# Mutating a minibinder against a blue-light sensor

The target is a Chromatiaceae sensor of blue light using FAD: MEHLSRILYVSRTSQGVGEAELKQILEQSNRHNKEQRISGILCAGGGHFIQVLEGPQEAVFRLYGRILDDRRHYDSLLIGVAPIKQRMFQGWSMGYLSNPPEVMEARRKQLLAMWERRAEADELVVLMRKFLEQLRG

The starting binder has 82 residues: MIVEVTFEDSDGEEVTVEVDKDDPPSVQFFAFLDIIMALPPERAGDLYEDYLESKGIEAESETMDDNLDFYYDIIEILLEEQ

Predicted starting complex, target first:
Amino acid sequence: MEHLSRILYVSRTSQGVGEAELKQILEQSNRHNKEQRISGILCAGGGHFIQVLEGPQEAVFRLYGRILDDRRHYDSLLIGVAPIKQRMFQGWSMGYLSNPPEVMEARRKQLLAMWERRAEADELVVLMRKFLEQLRG
Amino acid sequence: MIVEVTFEDSDGEEVTVEVDKDDPPSVQFFAFLDIIMALPPERAGDLYEDYLESKGIEAESETMDDNLDFYYDIIEILLEEQ
Repeated sequence: MEHLSRILYVSRTSQGVGEAELKQILEQSNRHNKEQRISGILCAGGGHFIQVLEGPQEAVFRLYGRILDDRRHYDSLLIGVAPIKQRMFQGWSMGYLSNPPEVMEARRKQLLAMWERRAEADELVVLMRKFLEQLRG
Repeated sequence: MIVEVTFEDSDGEEVTVEVDKDDPPSVQFFAFLDIIMALPPERAGDLYEDYLESKGIEAESETMDDNLDFYYDIIEILLEEQ
């Protein structure tokens, strides 16, 4: 039985990440994600990323670890982790949504408030944090 | 026009998410994310299966619809379950 997970995270784009760098991120993500059965949507705007990823749990956790090491963004925060029965974004190895800065800022604030209420008790979030601690050192 | 979607979350608490039909599609997608991250996995899976059946789409096929506005149909399924 394959365990699938969906994660939602936010981050800030690093200095110098413009359209060319974003295009590279999307192309690389599409190739890698297809090979790993990972699906997702990247929302970007105003110096923020908001991303949802779905796929086999270990592959998604490992990918998030690589994302944390990617210098094209920083201040990553894992908003949620959930078990799933099937991927909902299956047609999208990495889909893309552009948003105005003020929309992204408001959404980030909303997600942070939700995170403050929920994150400490979730067993999958704890598991993912422990997994990521091993990768980082 | 604001539509209210009400459901039980994974903890059994009643949650209402507002979807503003006058918002850009990308903003409405955020409301959709709120719904699917809060729904119990079984319920979220069932909704997606209902959507796939409504379109005649087989899950995990190479011909999967890649139209990102599928979430409108899922929201409508939720609203019709009253």

The binder's first helix lies across a hydrophobic stretch of the target's sheet, including I41, C43, I50, V52 and L97, with target arginines R6 and R107 nearby. Its second and third helices face the target loop from I84 to W92. All structures and outcomes here are computed, so real binding may differ.

## Round 1: S26→A and V27→E

In the binder's first helix, S26 touches target L97 and hydrogen-bonds to target N99, while V27 rests against target V103. The model says this pair greatly weakens the interface, so the start remains the running best. No reliable complex emerges. The lost hydroxyl, a charge beside hydrophobic surface, or both could be responsible.

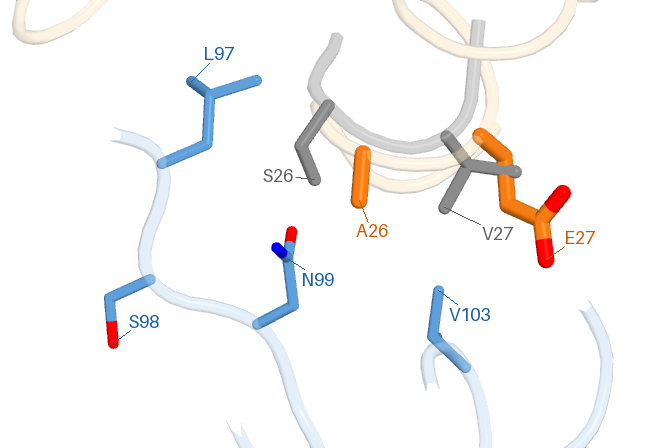
S26→A and V27→E, with old side chains gray, new ones orange, and target L97, N99 and V103 blue. The close-ups each come from a single predicted structure, whose polar contacts are dashed; only those that persist from model to model count as bonds in the text.

## Round 2: A59→P and E62→Q

In a binder loop, A59 grazes target Q86 and Q90, while E62 has no lasting contact. I'd call the pair a predicted winner for binding, and it becomes the running best. Q62 hydrogen-bonds to the backbone of target M88, and binder D46 gains a salt bridge to target K85. P59 makes little contact but may stiffen the loop, so either mutation could contribute.

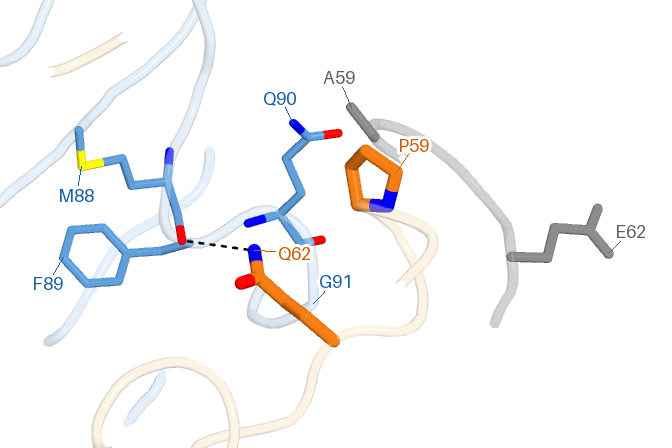
A59→P and E62→Q near target M88 and Q90, with the old binder overlaid on the new pose.

## Round 3: I36→V and A44→L

Binder I36, in the first helix, meets target R6, M88 and F89; A44, in the second, just brushes that methionine. After these mutations, the binder is expected to bind more loosely, and neither is kept. L44 reaches target M88, but V36 loses target F89 despite gaining a backbone hydrogen bond to target R6. Valine may be too short, or leucine too bulky.

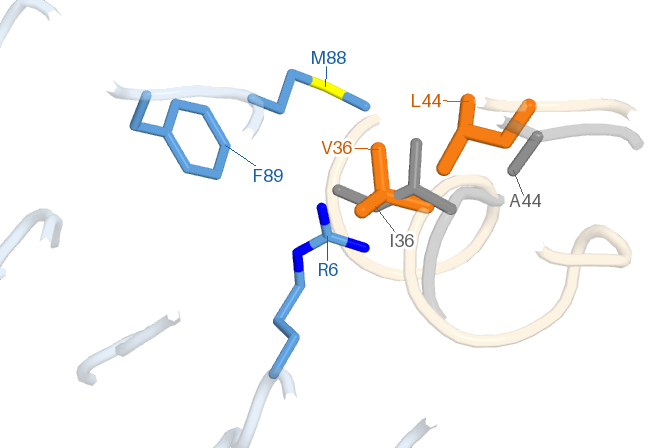
I36→V and A44→L beside target R6, M88 and F89.

## Round 4: I36→D and D46→E

Binder I36 contacts target R6, M88 and F89, and second-helix D46 pairs with target K85. The mutations render the binder far less potent at binding in the prediction and are dropped. D36 forms a salt bridge with target R6 but loses target F89, and E46 makes no steady contact. The new ion pair probably cannot repay both losses.

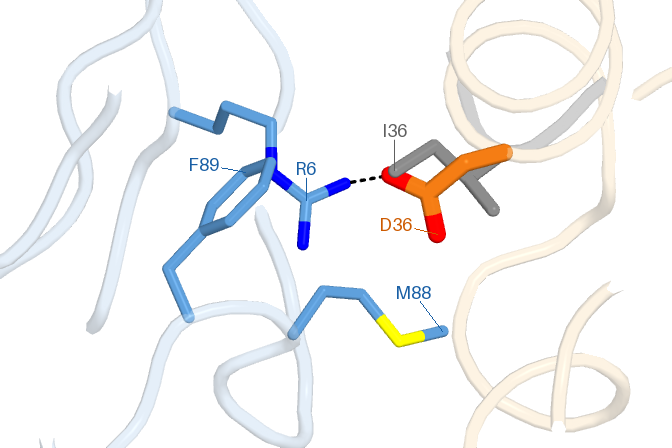
I36→D beside target R6, M88 and F89.

## Round 5: F30→V and Y48→N

The binder's first-helix F30 lies against target C43, I50 and R107. Its second-helix Y48 covers target Q86 and M88, hydrogen-bonding to the latter's backbone. The model says the interface is much weaker, so the running best stands. It cannot place this variant reliably, plausibly because two large aromatic surfaces vanish together.

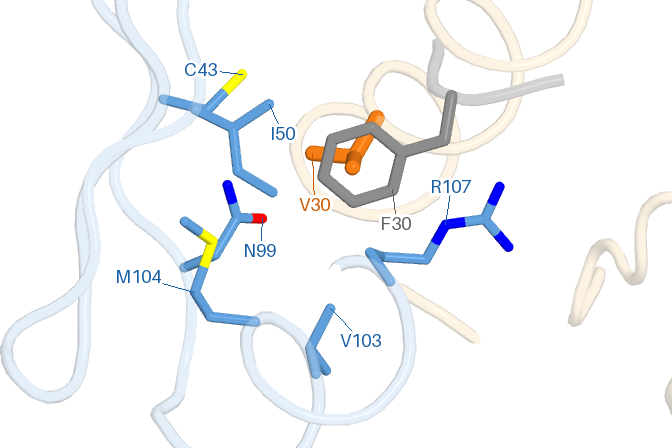
F30→V near target C43, I50 and R107.

## Round 6: F30→N and I36→D

Binder F30 faces target C43 and I50, and I36 faces target R6, M88 and F89. I'd call this pair a heavy loser for predicted binding, and it is discarded. There is no trustworthy pose, but burying polar groups against hydrophobic surface likely costs too much lost hydration.

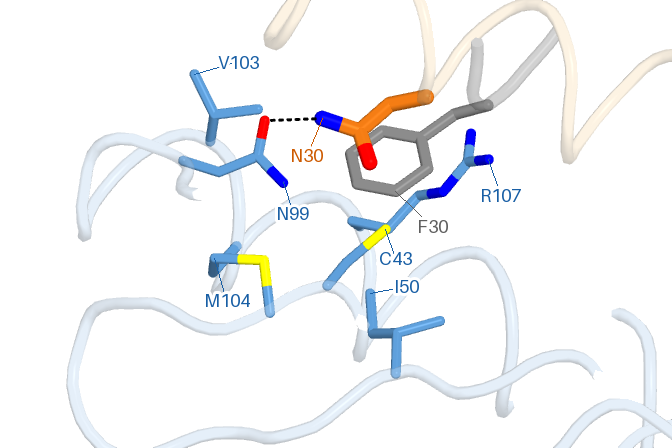
F30→N near target C43, I50 and R107.

## Round 7: F30→P

Besides its ring contacts, binder F30 makes a backbone hydrogen bond to target R107. After F30→P, the binder is predicted to bind far more loosely, so phenylalanine stays. No convincing complex forms. Proline removes the aromatic ring and may also distort the helix.

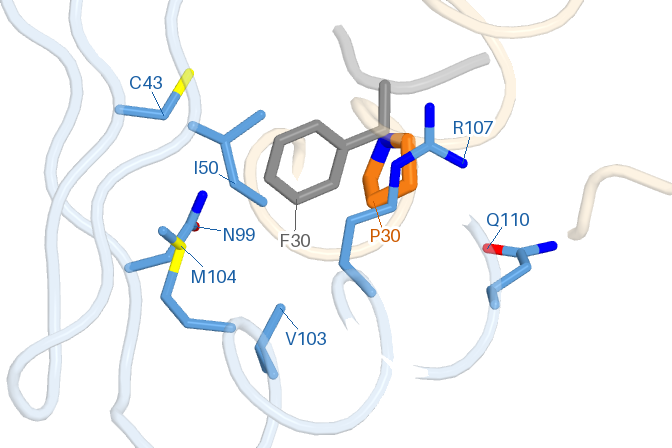
F30→P overlaid on the earlier pose, near target C43, I50 and R107.

## Round 8: F30→Y and E49→Q

Binder F30 sits on target C43, I50 and R107, while second-helix E49 pairs with target K85 and touches target Q86. These conservative mutations render predicted binding much weaker and are rejected. The binder's placement becomes uncertain. The phenylalanine site may not accept a hydroxyl, though the lost charge could also matter.

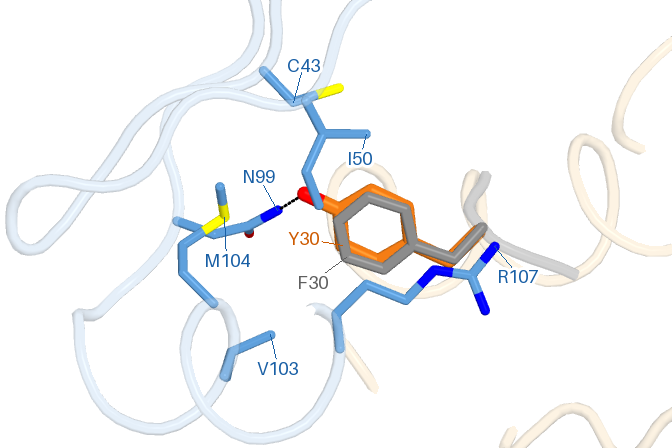
F30→Y near target C43, I50 and R107.

## Round 9: N67→V

In the binder's third helix, N67 hydrogen-bonds to the backbone of target M88 and touches target F89. The model says N67→V greatly strengthens the interface, and it joins the running best. V67 now lies against target W92, as does binder Q62, while binder M64 reaches target L97 and binder L33 reaches target F89. Hydrophobic packing around the tryptophan seems worth more than the surrendered hydrogen bond.

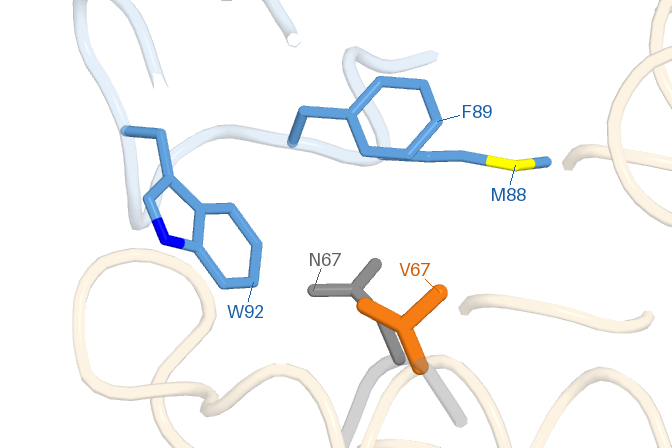
N67→V beside target M88, F89 and W92.

## Round 10: L33→P and E60→A

The binder's first-helix L33 contacts target V52 and F89, while its loop residue E60 only skims target Q90 and G91. I'd call the pair a severe loser in the model, and neither carries forward. No dependable pose remains. I suspect the mid-helix proline, since E60 has little contact to lose.

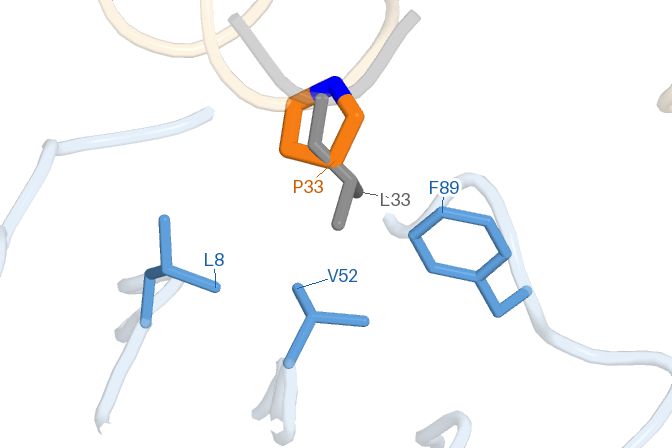
L33→P overlaid on the earlier pose, near target L8, V52 and F89.

## Round 11: D46→E and Y48→L

Binder D46 bridges to target K85, and Y48 offers the target loop both packing and a hydrogen bond. After the mutations, modelled binding is looser, so the running best holds. L48 still touches target Q86 and M88 but cannot make the hydrogen bond, and binder positions 46 and 49 both lose their salt bridges. Those polar losses probably explain the decline.

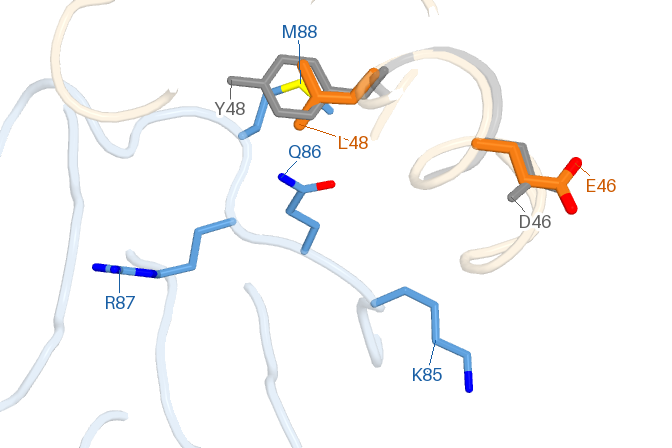
D46→E and Y48→L near target K85, Q86 and M88.

## Round 12: L33→S

Binder L33 nestles against target V52 and F89. Serine renders the binder far less potent at binding, by prediction, and leucine is retained. The model finds no settled arrangement. This single mutation suggests that the position needs hydrophobic bulk, good helix propensity, or both.

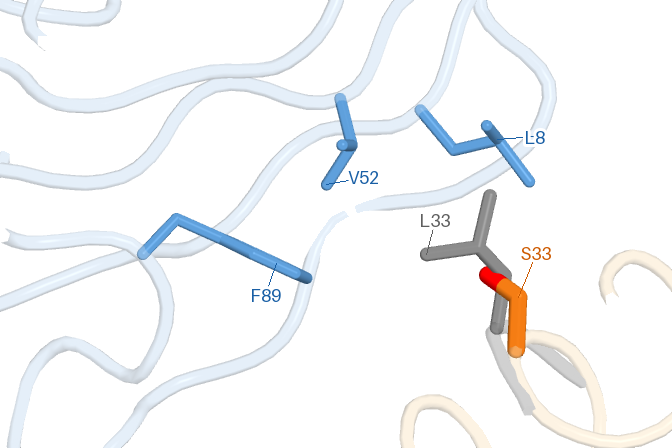
L33→S overlaid on the earlier pose, near target L8, V52 and F89.

## Round 13: E49→W

Binder E49 forms a salt bridge with target K85. The model says E49→W weakens the interface, so it is set aside. W49 leans on target Q86, but its bridge is gone, as is the one from binder D46. Charge pairing appears more useful here than added surface.

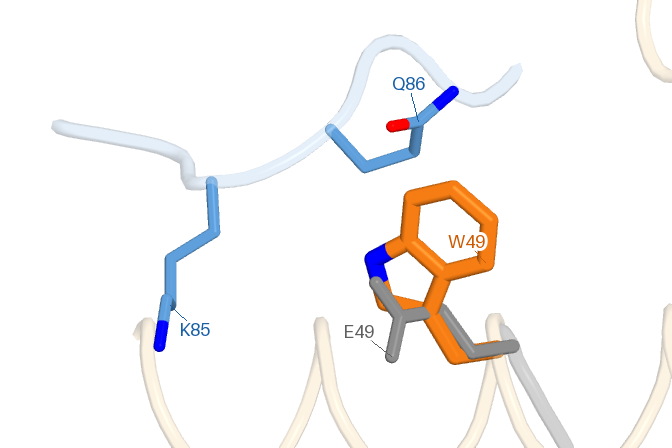
E49→W beside target K85 and Q86.

## Round 14: F30→Q and P41→V

Binder F30 covers target C43, I50 and R107, and second-helix P41 meets target P83. I'd call this a major predicted loss for binding, and the running best is unchanged. No credible pose results. Losing the ring again is a likely cause, though the proline's part is unresolved.

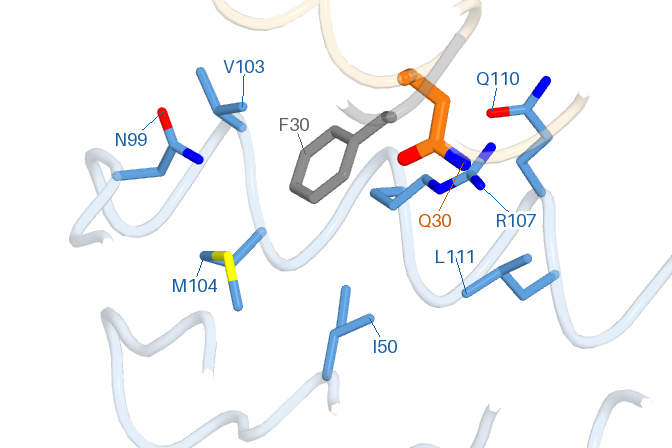
F30→Q overlaid on the earlier pose, near target I50, V103 and R107.

## Round 15: L33→K and M37→Q

Binder L33 touches target V52 and F89; M37, one turn along, touches target R6, G80 and V81. After both mutations, the binder is expected to bind much more loosely, and both are dropped. The complex is poorly defined, presumably because the helix's hydrophobic face now carries a charge and an amide.

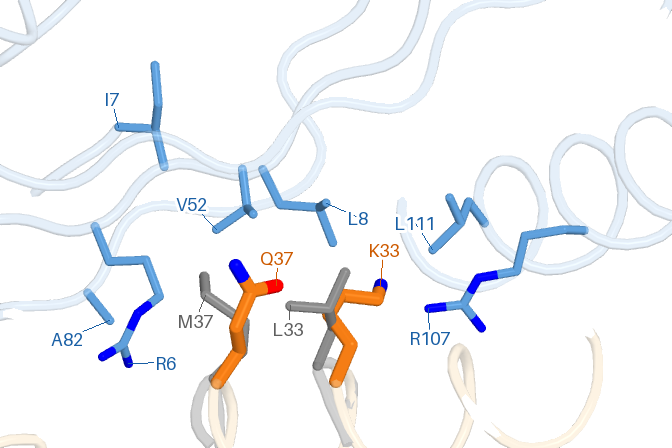
L33→K and M37→Q overlaid on the earlier pose, near target R6, L8 and V52.

## Round 16: S26→Q and E42→K

Binder S26 hydrogen-bonds to target N99, and second-helix E42 pairs with target K85. The mutations leave predicted binding about the same, so the running best stays. Q26 only grazes target S98 and N99, and K42 has no steady partner. Both original contacts look dispensable, which hints that V27→E may be the larger problem in round 1.

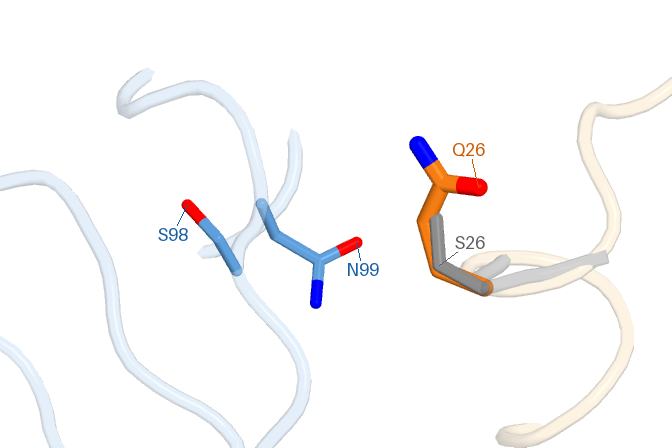
S26→Q beside target S98 and N99.

## Round 17: Y48→T and P59→I

Binder Y48 lies along target Q86 and M88, and P59 now rests on target Q90. The model says the pair sharply weakens the interface, and it is discarded. Without a reliable structure, I can only suggest that threonine is too short or that the loop needs proline's rigidity.

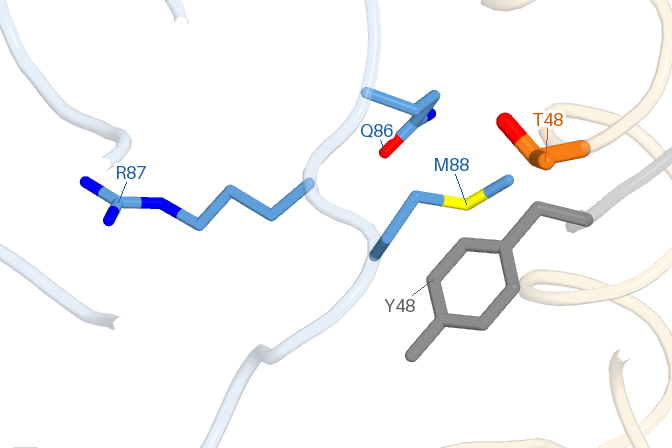
Y48→T beside target Q86, R87 and M88.

## Round 18: A44→Q and Y71→L

Binder A44 scarcely reaches target M88, and third-helix Y71 has no persistent target contact. I'd call the pair a winner for computed binding, and both enter the running best. Q44 presses against target M88 and hydrogen-bonds to target R6, while L71 stays off the interface. Glutamine offers the visible explanation, but L71 could help within the binder.

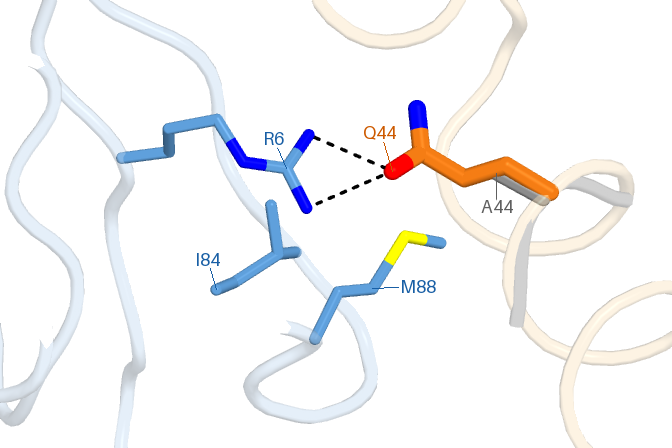
A44→Q beside target R6, I84 and M88.

## Round 19: F32→K and P59→I

The binder's first-helix F32 contacts target F89, and P59 contacts target Q90. These mutations render predicted binding far weaker, and neither is kept. The model cannot settle the complex. Lysine likely suits the aromatic neighbour poorly, but P59→I also features in round 17 and remains a suspect.

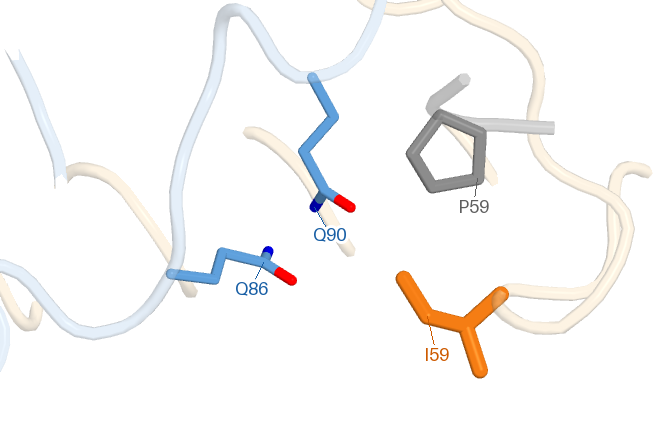
P59→I overlaid on the earlier pose, near target Q86 and Q90.

## The design with A44→Q, A59→P, E62→Q, N67→V and Y71→L

The overall best, predicted to bind far better than the start, is: MIVEVTFEDSDGEEVTVEVDKDDPPSVQFFAFLDIIMALPPERQGDLYEDYLESKGIEPESQTMDDVLDFLYDIIEILLEEQ

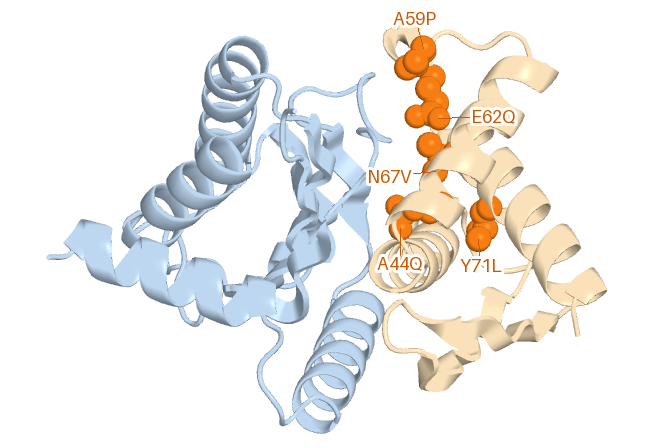
The final complex, with the target pale blue, the binder pale orange, and side chains that differ from the start as orange spheres.

The predictions favor a hydrophobic first helix spanning the target's sheet and its M88 and F89. Binder F30 and L33 have the firmest support, from single mutations. F32, I36 and M37 extend that face but are changed only in pairs, and the contacts of binder F29 and D34 go untested.

Along the target loop, the model favors valine at binder position 67 against target W92, tyrosine at 48 for packing and hydrogen bonding, and binder D46 and E49 beside target K85. Glutamines at binder positions 44 and 62, reaching target R6 and the target M88 backbone, belong to favorable pairs, as does proline at 59.

The predictions argue against proline within the first helix, polar or charged residues on its hydrophobic face, and smaller side chains in place of the interface aromatics.